Client: A tryptophan sits in a loop at the edge of this site, beside a run of strands. The target is a splicing factor Cactin C-terminal domain-containing protein from Pentapetalae, and I have a 68-residue helical minibinder for it.

Target: MEEGDAVFGSSAEVNLDPEVYWWHDKYRPRKPNYFNRVHTVYVWNKYNQTHYDRDNPPPELVQGYKFHIFYPDLIDKIKAPVFTIEKDGTSAETCVIRFHAGPPYQDIAFRIVNKEWEYSHKKGFNCTFERGILNLYFNFKRHHYRR

Starting binder: EHERLRRQLQEIQRRAEAVQRRQGRPNRRLQNMYARLNALFVMTKRNPKAIKVYERAARRHLAYIESQ

Predicted starting complex, target first:
């Protein structure tokens, strides 16, 4: 399987309705900067090996994400940012990941693939918040062919 | 069952914040442990096998809080 990383961001960002936060009178809301990556693989089954090659590869399959959300100016530096997963309206194939940190940062959300996650650190799951940067890495569970 | 895990997560966060406020500054270890614990909580909704991992992480987080 061939793997690739690509920049993931503005086209996947979900426009959130303005919310009334307790702090919007006190601090001008700011969108956090981010630098996100999507991890894809090619599936080289028998059909694809017959019809595709390195110059004309098969369609890519999303295998995971890496989020880097920058919160350098948080008013309350003691609270760590959090995230939730929400349903994507009528689509079962995608979901919305929503990040929340607090003033002066408004929430930010992205549309992602809706699949089961790997929970093991050895399989790429990690979440940290250091020096104002929230990092969240995860991969999706892979089906393997059984003989 | 997820409601119980959610309430546990909230209580752990409150305790971790209280420790940091008593120390008068952010505590890097507590923040990373909470970020990971929140991520594992979200994971439990996406993969039930993560519940055991979440609960171990929660116990470790509480133990670290108590040592501070």
């Amino acid at each position: 399987m061939e793997e690739g990383d690509a920049v993931f961001g503005s086209s996947a960002e979900v426009n959130l309705d303005p919310e009334v936060y307790w702090w919007h009178d006190k601090y001008r809301p700011r969108k956090p900067n981010y630098f996100n990556r999507v991890h894809t693989v090619y599936v080289w089954n028998k059909y694809n090996q017959t019809h595709y090659d390195r110059d004309n590869p098969p369609p890519e399959l999303v295998q995971g994400y890496k989020f880097h959300i920058f919160y350098p100016d948080l008013i309350d530096k003691i609270k760590a940012p959090v995230f939730t997963i929400e349903k994507d309206g009528t689509s079962a194939e995608t979901c919305v990941i929503r990040f929340h940190a607090g003033p002066p940062y408004q929430d930010i959300a992205f549309r992602i693939v809706n699949k089961e996650w790997e929970y093991s650190h050895k399989k790429g799951f990690n979440c940290t918040f250091e020096r104002g940067i929230l990092n969240l890495y995860f991969n999706f569970k892979r089906h393997h062919y059984r003989r | 069952e997820h409601e119980r895990l959610r309430r546990q997560l909230q209580e752990i966060q409150r305790r971790a914040e209280a420790v940091q406020r008593r120390q008068g500054r952010p505590n890097r270890r507590l923040q990373n442990m909470y970020a990971r614990l929140n991520a594992l909580f979200v994971m439990t909704k996406r993969n039930p096998k993560a519940i055991k991992v979440y609960e171990r992480a929660a116990r470790r987080h509480l133990a670290y809080i108590e040592s501070q």

Consultant: All structures here are computed, and each change in binding reflects how a model rates that variant's interface, with nothing measured. Binder helix 2 lies across the target's strands, from Phe83 and Cys127 toward Trp117. Helix 1 meets the target loop around Ile78, and helix 3 rests against target Tyr119. Target residues at this site are numbered from 76 upward, so lower numbers are the binder's.

Client: What does p.Ala35Ile do in helix 2?

Consultant: Predicted affinity is essentially unchanged. Alanine touches target Thr128, while isoleucine reaches Ala80, Cys127, Phe129 and Leu134. Binder Ala39 and Leu40 each lose some contact, which may offset that gain. The starting design stays.

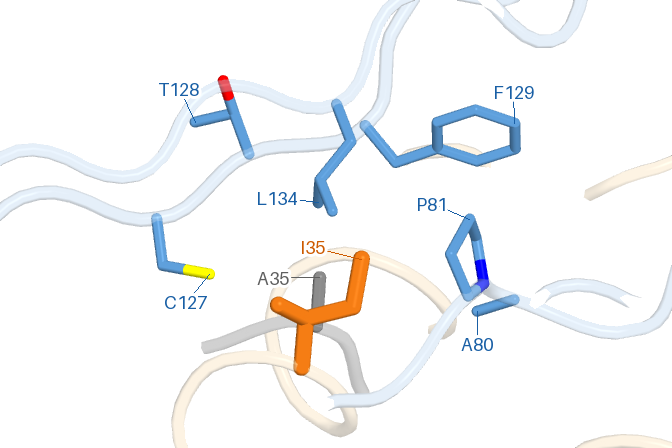
p.Ala35Ile near target Ala80, Cys127, Phe129 and Leu134, with the old side chain gray, the new one orange and target residues blue. Only one of the repeated predictions is pictured each time, with dashes for its possible hydrogen bonds; the discussion ignores those that don't recur across predictions.

Client: And p.Glu17Tyr+p.Ala39Trp?

Consultant: That candidate is a far poorer predicted binder. In helix 1, Tyr17 keeps glutamate's contacts with target Ile78 and Lys79 and adds a hydrogen bond to Asp76. Ala39 nestles among target Phe83, Phe125 and Cys127; tryptophan trades Cys127 for Trp117, and binder Asn32 loses hold of Glu130. I suspect the large ring displaces the helix, though either mutation could be responsible.

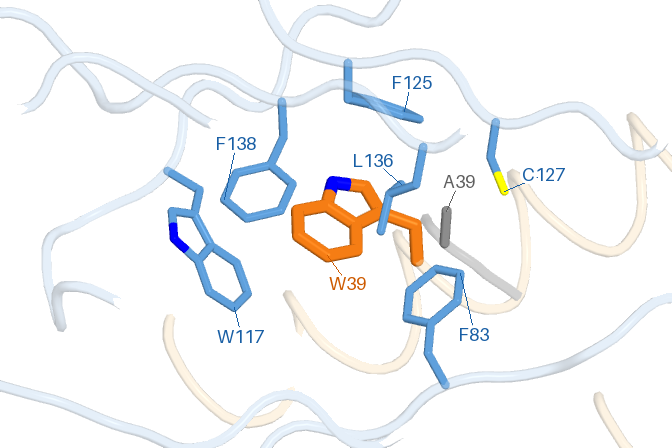
p.Ala39Trp among target Phe83, Trp117, Phe125 and Cys127.

Client: How about p.Ala35Thr+p.Asn38Leu, both in helix 2?

Consultant: Predicted affinity holds level. Thr35 exchanges the Thr128 contact for a hydrogen bond to the target backbone at Cys127. Leu38 stays against Val82 and touches Phe83, but cannot make asparagine's hydrogen bond to the Phe83 backbone. The exchanges may cancel, and neither is kept.

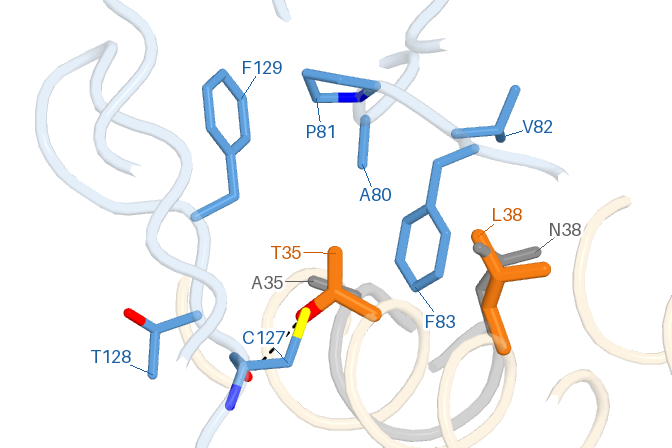
p.Ala35Thr+p.Asn38Leu beside target Val82, Phe83, Cys127 and Thr128.

Client: What happens with p.Gln31Glu+p.Arg36Asp?

Consultant: Predicted affinity falls sharply. Gln31, early in helix 2, hydrogen-bonds to the target backbone at Lys77 and Ile78, whereas glutamate only grazes that loop. An amide can donate to backbone carbonyls and a carboxylate cannot, a plausible cause. Asp36 finds a hydrogen bond to target His121, where arginine merely brushes Phe125 and Cys127, but its own effect is unresolved.

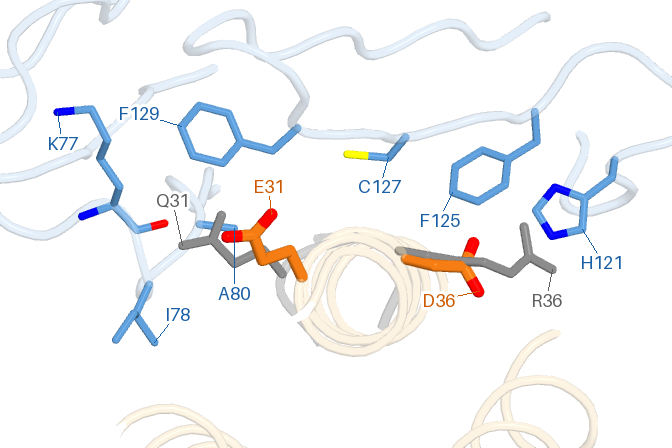
p.Gln31Glu+p.Arg36Asp with target Lys77, Ile78, His121, Phe125 and Cys127.

Client: What of p.Ala39Ser+p.Asn47Leu?

Consultant: The pair is expected to reduce affinity. Serine keeps alanine's neighbors but brings a hydroxyl into a largely nonpolar spot. Asn47, in the loop after helix 2, hydrogen-bonds to the backbone of target Trp117 and touches Glu116 and Tyr119; leucine retains only Glu116. Either change could account for the loss.

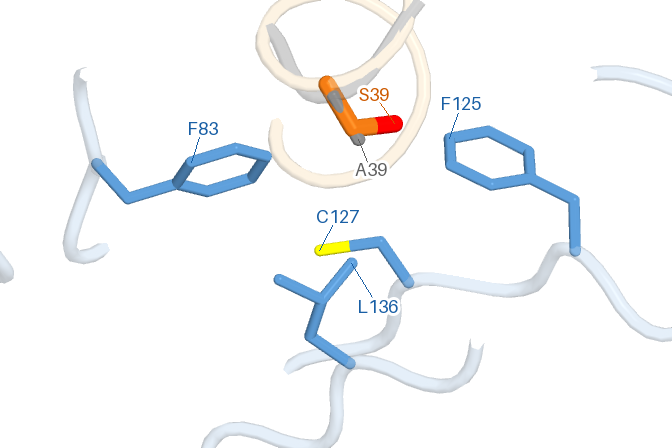
p.Ala39Ser facing target Phe83, Phe125 and Cys127.

Client: How does p.Ala35Tyr compare?

Consultant: It is neither a better nor a poorer predicted binder. Tyrosine extends beyond Thr128 to target Phe83, Cys127, Leu134 and Asn135, hydrogen-bonding to the Asn135 backbone. Meanwhile binder Arg21 loses its salt bridge to Asp76. Position 35 seems to have room for varied side chains without rewarding them.

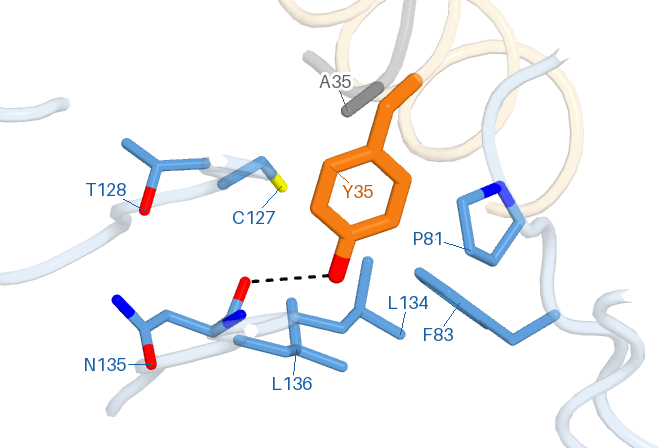
p.Ala35Tyr with target Phe83, Cys127, Thr128, Leu134 and Asn135.

Client: And p.Asn32Ser+p.Lys49Arg?

Consultant: Predicted affinity hardly moves. In helix 2, Ser32 keeps asparagine's contact with target Thr128 and its hydrogen bond to the Phe129 backbone, but lets go of Glu130, suggesting that link is dispensable. In helix 3, Arg49 gains contact with Tyr119 while, like lysine, holding a positive charge near target Lys141.

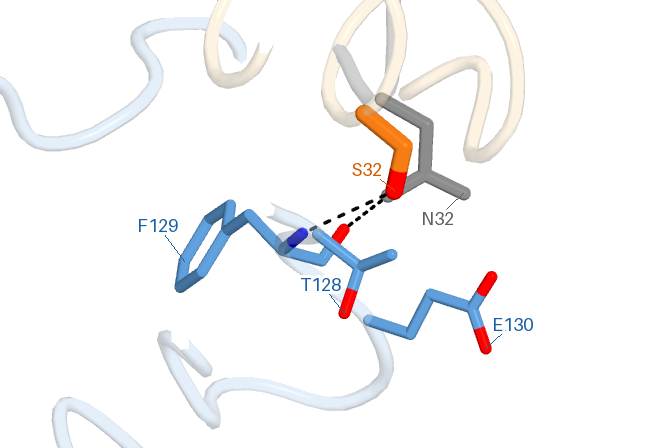
p.Asn32Ser beside target Thr128, Phe129 and Glu130.

Client: What about p.Ala39Asn alone?

Consultant: It is expected to reduce affinity greatly. Asparagine still touches target Phe83 and Phe125 but loses Cys127. This candidate isolates position 39, and I infer that a larger, polar group fits badly against those aromatic rings. The tryptophan and serine candidates are consistent with a snug, nonpolar space suited to a methyl group.

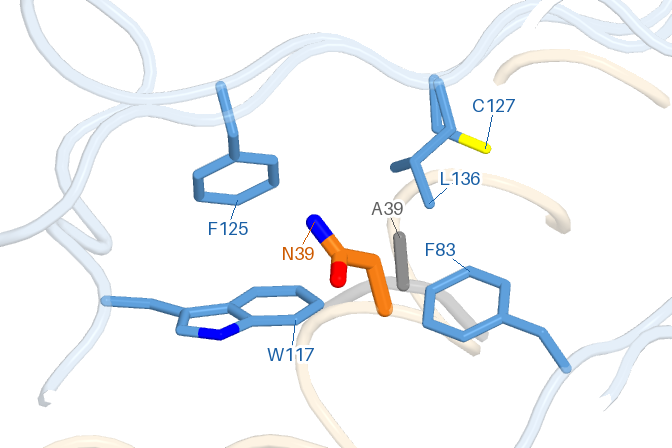
p.Ala39Asn among target Phe83, Trp117, Phe125 and Cys127.

Client: Where does p.Gln20Leu+p.Met43Tyr land?

Consultant: Predicted affinity falls. Leu20 in helix 1 touches target Ile78, just as glutamine does. Met43, late in helix 2, spreads across Trp117, Glu118, Tyr119 and Phe125. Tyrosine hydrogen-bonds to the Trp117 backbone but loses Glu118 and Phe125, and binder Asn38 loses its bond to Phe83. The rigid ring may shift the helix, although Leu20 could contribute.

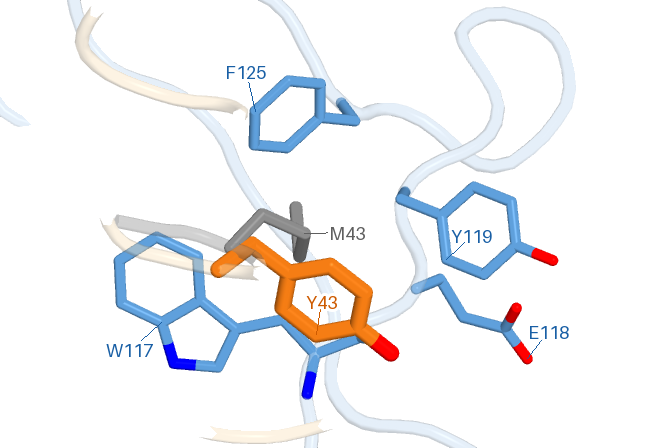
p.Met43Tyr with target Trp117, Glu118, Tyr119 and Phe125.

Client: What does p.Leu40Phe do?

Consultant: It is expected to leave affinity about the same. Both side chains lean from helix 2 onto target Phe125, and the ring finds no further partner. Either hydrophobic group appears adequate, and leucine stays.

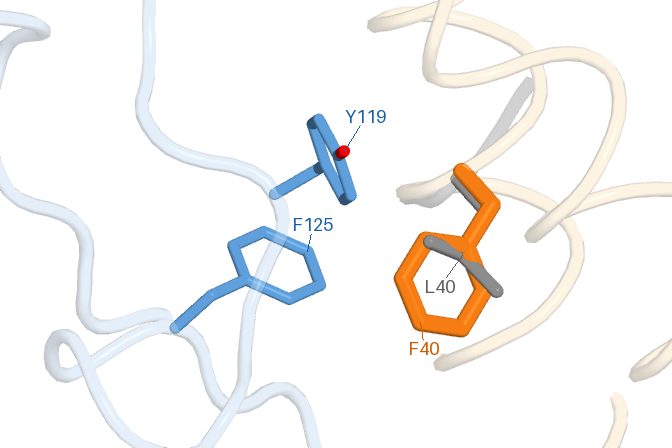
p.Leu40Phe near target Tyr119 and Phe125.

Client: And p.Arg21Gln+p.Arg28Asn?

Consultant: There is no clear change in predicted affinity. Gln21 in helix 1 keeps target Ile78 but loses arginine's salt bridge to Asp76. At the start of helix 2, Asn28 gives up the bridge to Glu130 and finds no lasting partner. These peripheral charge pairs probably add little, perhaps because water competes for them.

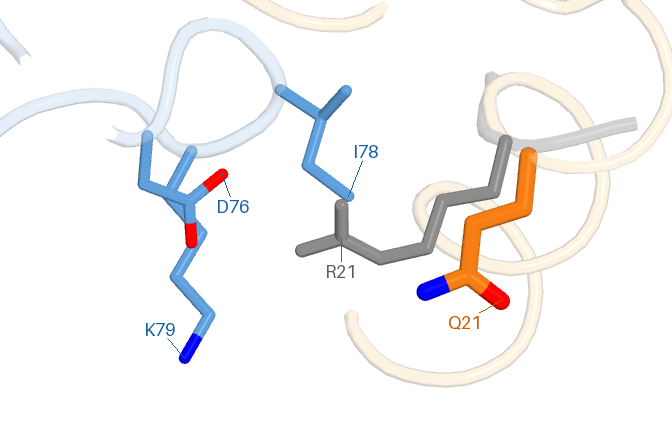
p.Arg21Gln near target Asp76, Ile78 and Lys79.

Client: How does p.Lys49Leu fare?

Consultant: This is a comparable predicted binder. Leucine removes the positive charge near target Lys141 and settles against Tyr119. That sounds favorable, but with lysine, arginine and leucine all faring alike, the repulsion seems minor. The starting sequence remains the best design so far.

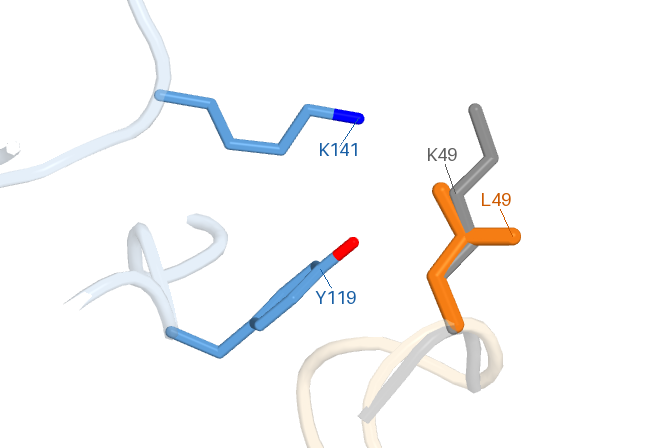
p.Lys49Leu with target Tyr119 and Lys141.

Client: What about p.Glu17Lys+p.Asn32Arg?

Consultant: It makes a poorer predicted binder. Lys17 forms a salt bridge with target Asp76, while Arg21 loses its own, and it brings positive charge close to Lys79. Arg32 keeps only Thr128, dropping the hydrogen bonds to Glu130 and the Phe129 backbone. The tolerated serine preserves that backbone bond, so its loss may matter, though the charge reversal is also a suspect.

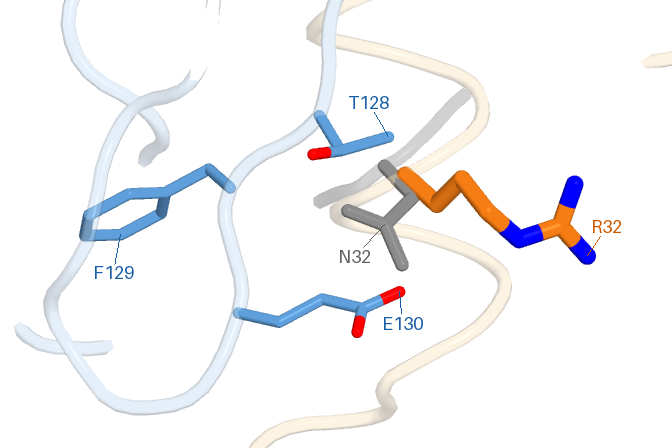
p.Asn32Arg beside target Thr128, Phe129 and Glu130.

Client: And p.Arg46Met, at the end of helix 2?

Consultant: Predicted affinity rises, making this the best design so far. Arginine lies against target Ile85 and Trp117 and hydrogen-bonds to Asn114. Methionine keeps both nonpolar contacts and loses that bond, while its main chain now hydrogen-bonds to the main chain of Trp117. An uncharged side chain may sit more comfortably beside this hydrophobic patch. Met46 carries forward.

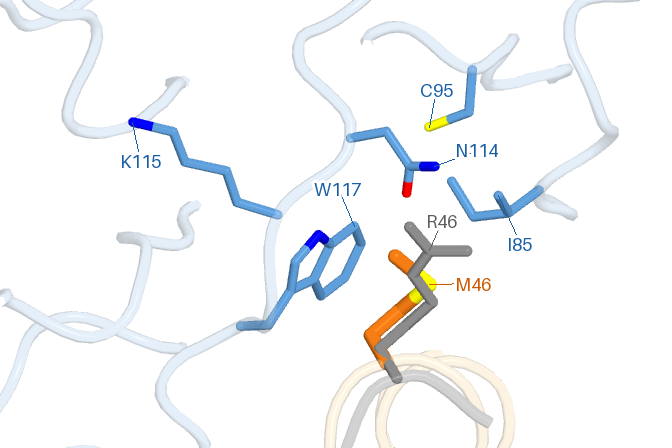
p.Arg46Met with target Ile85, Asn114 and Trp117.

Client: On that background, what does p.Tyr34Glu+p.Met46Thr do?

Consultant: Predicted affinity stays roughly level with the Met46 design. In helix 2, Glu34 swaps tyrosine's contact with target Val82 for a hydrogen bond to the Ala80 backbone. Thr46 makes no persistent contact at all. Unless Glu34 compensates, this suggests that shedding arginine matters more than methionine's particular contacts. Neither mutation is kept.

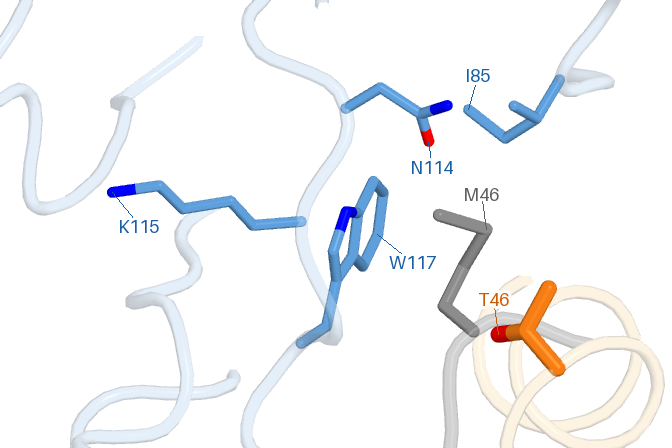
p.Met46Thr near target Ile85, Asn114 and Trp117.

Client: How about p.Arg21Tyr?

Consultant: No real shift in affinity is expected. Tyrosine replaces the salt bridge to target Asp76 with a hydrogen bond, keeps Ile78 and removes a like charge near Lys79. As with glutamine, the contact with Ile78 survives, and the charge seems optional.

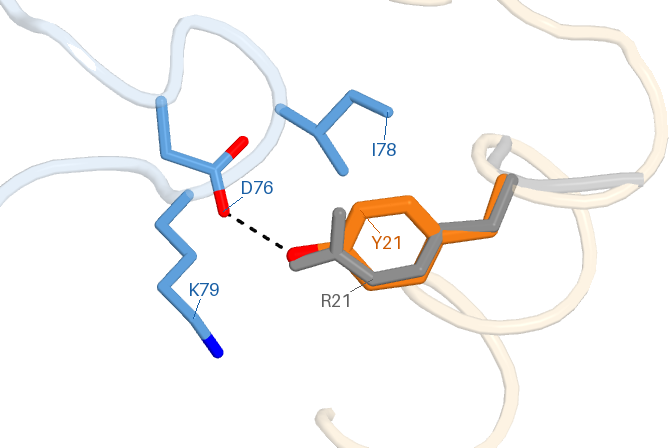
p.Arg21Tyr with target Asp76, Ile78 and Lys79.

Client: What comes of p.Leu40Met+p.Asn47Phe?

Consultant: These mutations are expected to reduce affinity. Met40 touches target Phe125 as leucine does. Phe47 contacts Glu116 and Tyr119, but the hydrogen bonds from binder positions 46 and 47 to the Trp117 backbone both disappear. Since position 40 tolerates phenylalanine, and the Leu47 candidate also suffers, losing Asn47 is the likelier cause, though it is never changed alone.

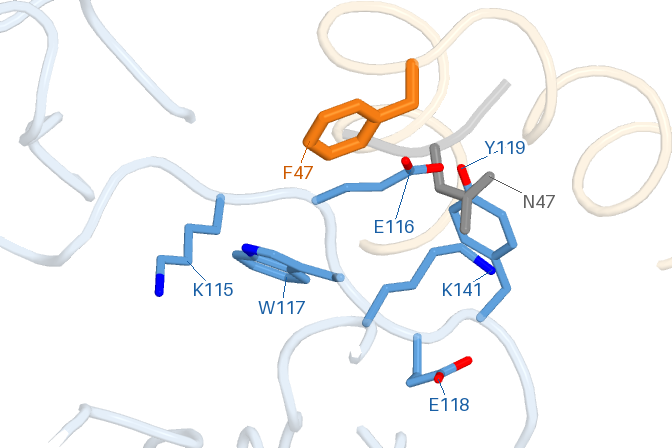
p.Asn47Phe beside target Glu116, Trp117 and Tyr119.

Client: And p.Gln31Asn?

Consultant: Predicted affinity drops. Asparagine offers the same amide on a shorter stalk, keeping the hydrogen bond to the target backbone at Lys77 but missing Ile78. Together with the glutamate candidate, this suggests that both reach and hydrogen-bond donation count. The Ile78 bond may not be the whole story, since it also vanishes, without clear cost, in p.Arg21Gln+p.Arg28Asn.

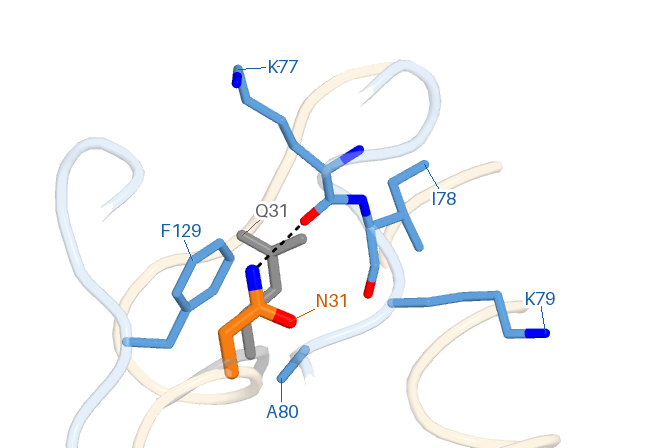
p.Gln31Asn near target Lys77, Ile78 and Ala80.

Client: What about p.Arg36Gln+p.Met43Ala?

Consultant: This candidate is a better predicted binder and becomes the best design so far. Gln36 hydrogen-bonds to the backbone of target Cys127, which arginine only skims. Ala43 keeps Phe125 and gives up Trp117, Glu118 and Tyr119, while binder Ala35 gains Cys127 and Thr128, and Asn47 regains Tyr119. A smaller residue may let the helix settle closer, which fits the Tyr43 result, but neither mutation can be credited separately.

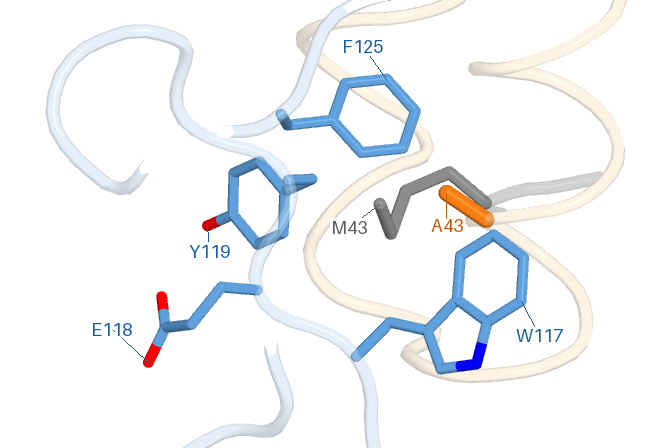
p.Met43Ala with target Trp117, Glu118, Tyr119 and Phe125.

Client: Which design is best overall?

Consultant: The one carrying p.Arg36Gln+p.Met43Ala+p.Arg46Met. It is a far better predicted binder than the start, and its interface is modelled with confidence.

Final binder: EHERLRRQLQEIQRRAEAVQRRQGRPNRRLQNMYAQLNALFVATKMNPKAIKVYERAARRHLAYIESQ

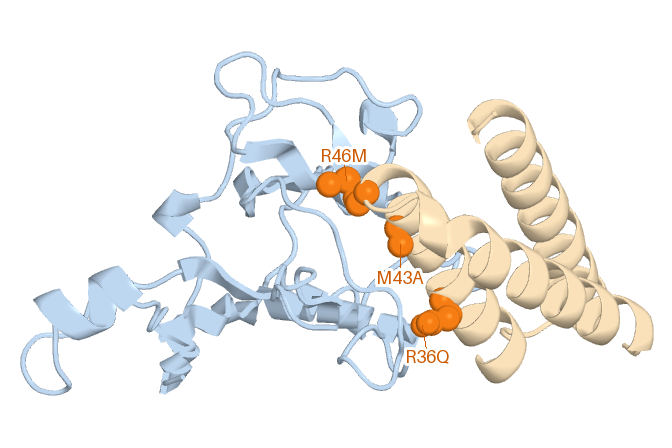
The final complex, with the target pale blue, the binder pale orange and side chains that differ from the start as orange spheres.

Client: So what does this target want from a binder?

Consultant: The predictions favor a close-lying helix 2 with small nonpolar residues facing the target's aromatic patch. That means alanine at binder position 39, against Phe83, Phe125 and Cys127, and probably alanine at 43. Leu40 and Val42 supply the surrounding hydrophobic contact, and position 46 does better with methionine than arginine beside Ile85 and Trp117.

They also favor neutral polar side chains that reach the target's backbone: Gln31 to Lys77 and Ile78 most clearly, then Asn47 to Trp117, asparagine or serine at 32 to Phe129, and possibly Gln36 to Cys127. Positions 21, 28, 35 and 49 appear permissive, with little gained from extra bulk or charge pairing. The predictions argue against large or polar groups at 39 and a shorter amide at 31. On the weaker evidence of paired mutations, they also discourage acids at 31 and 36, arginine at 32, tyrosine at 43 and hydrophobic replacements for Asn47.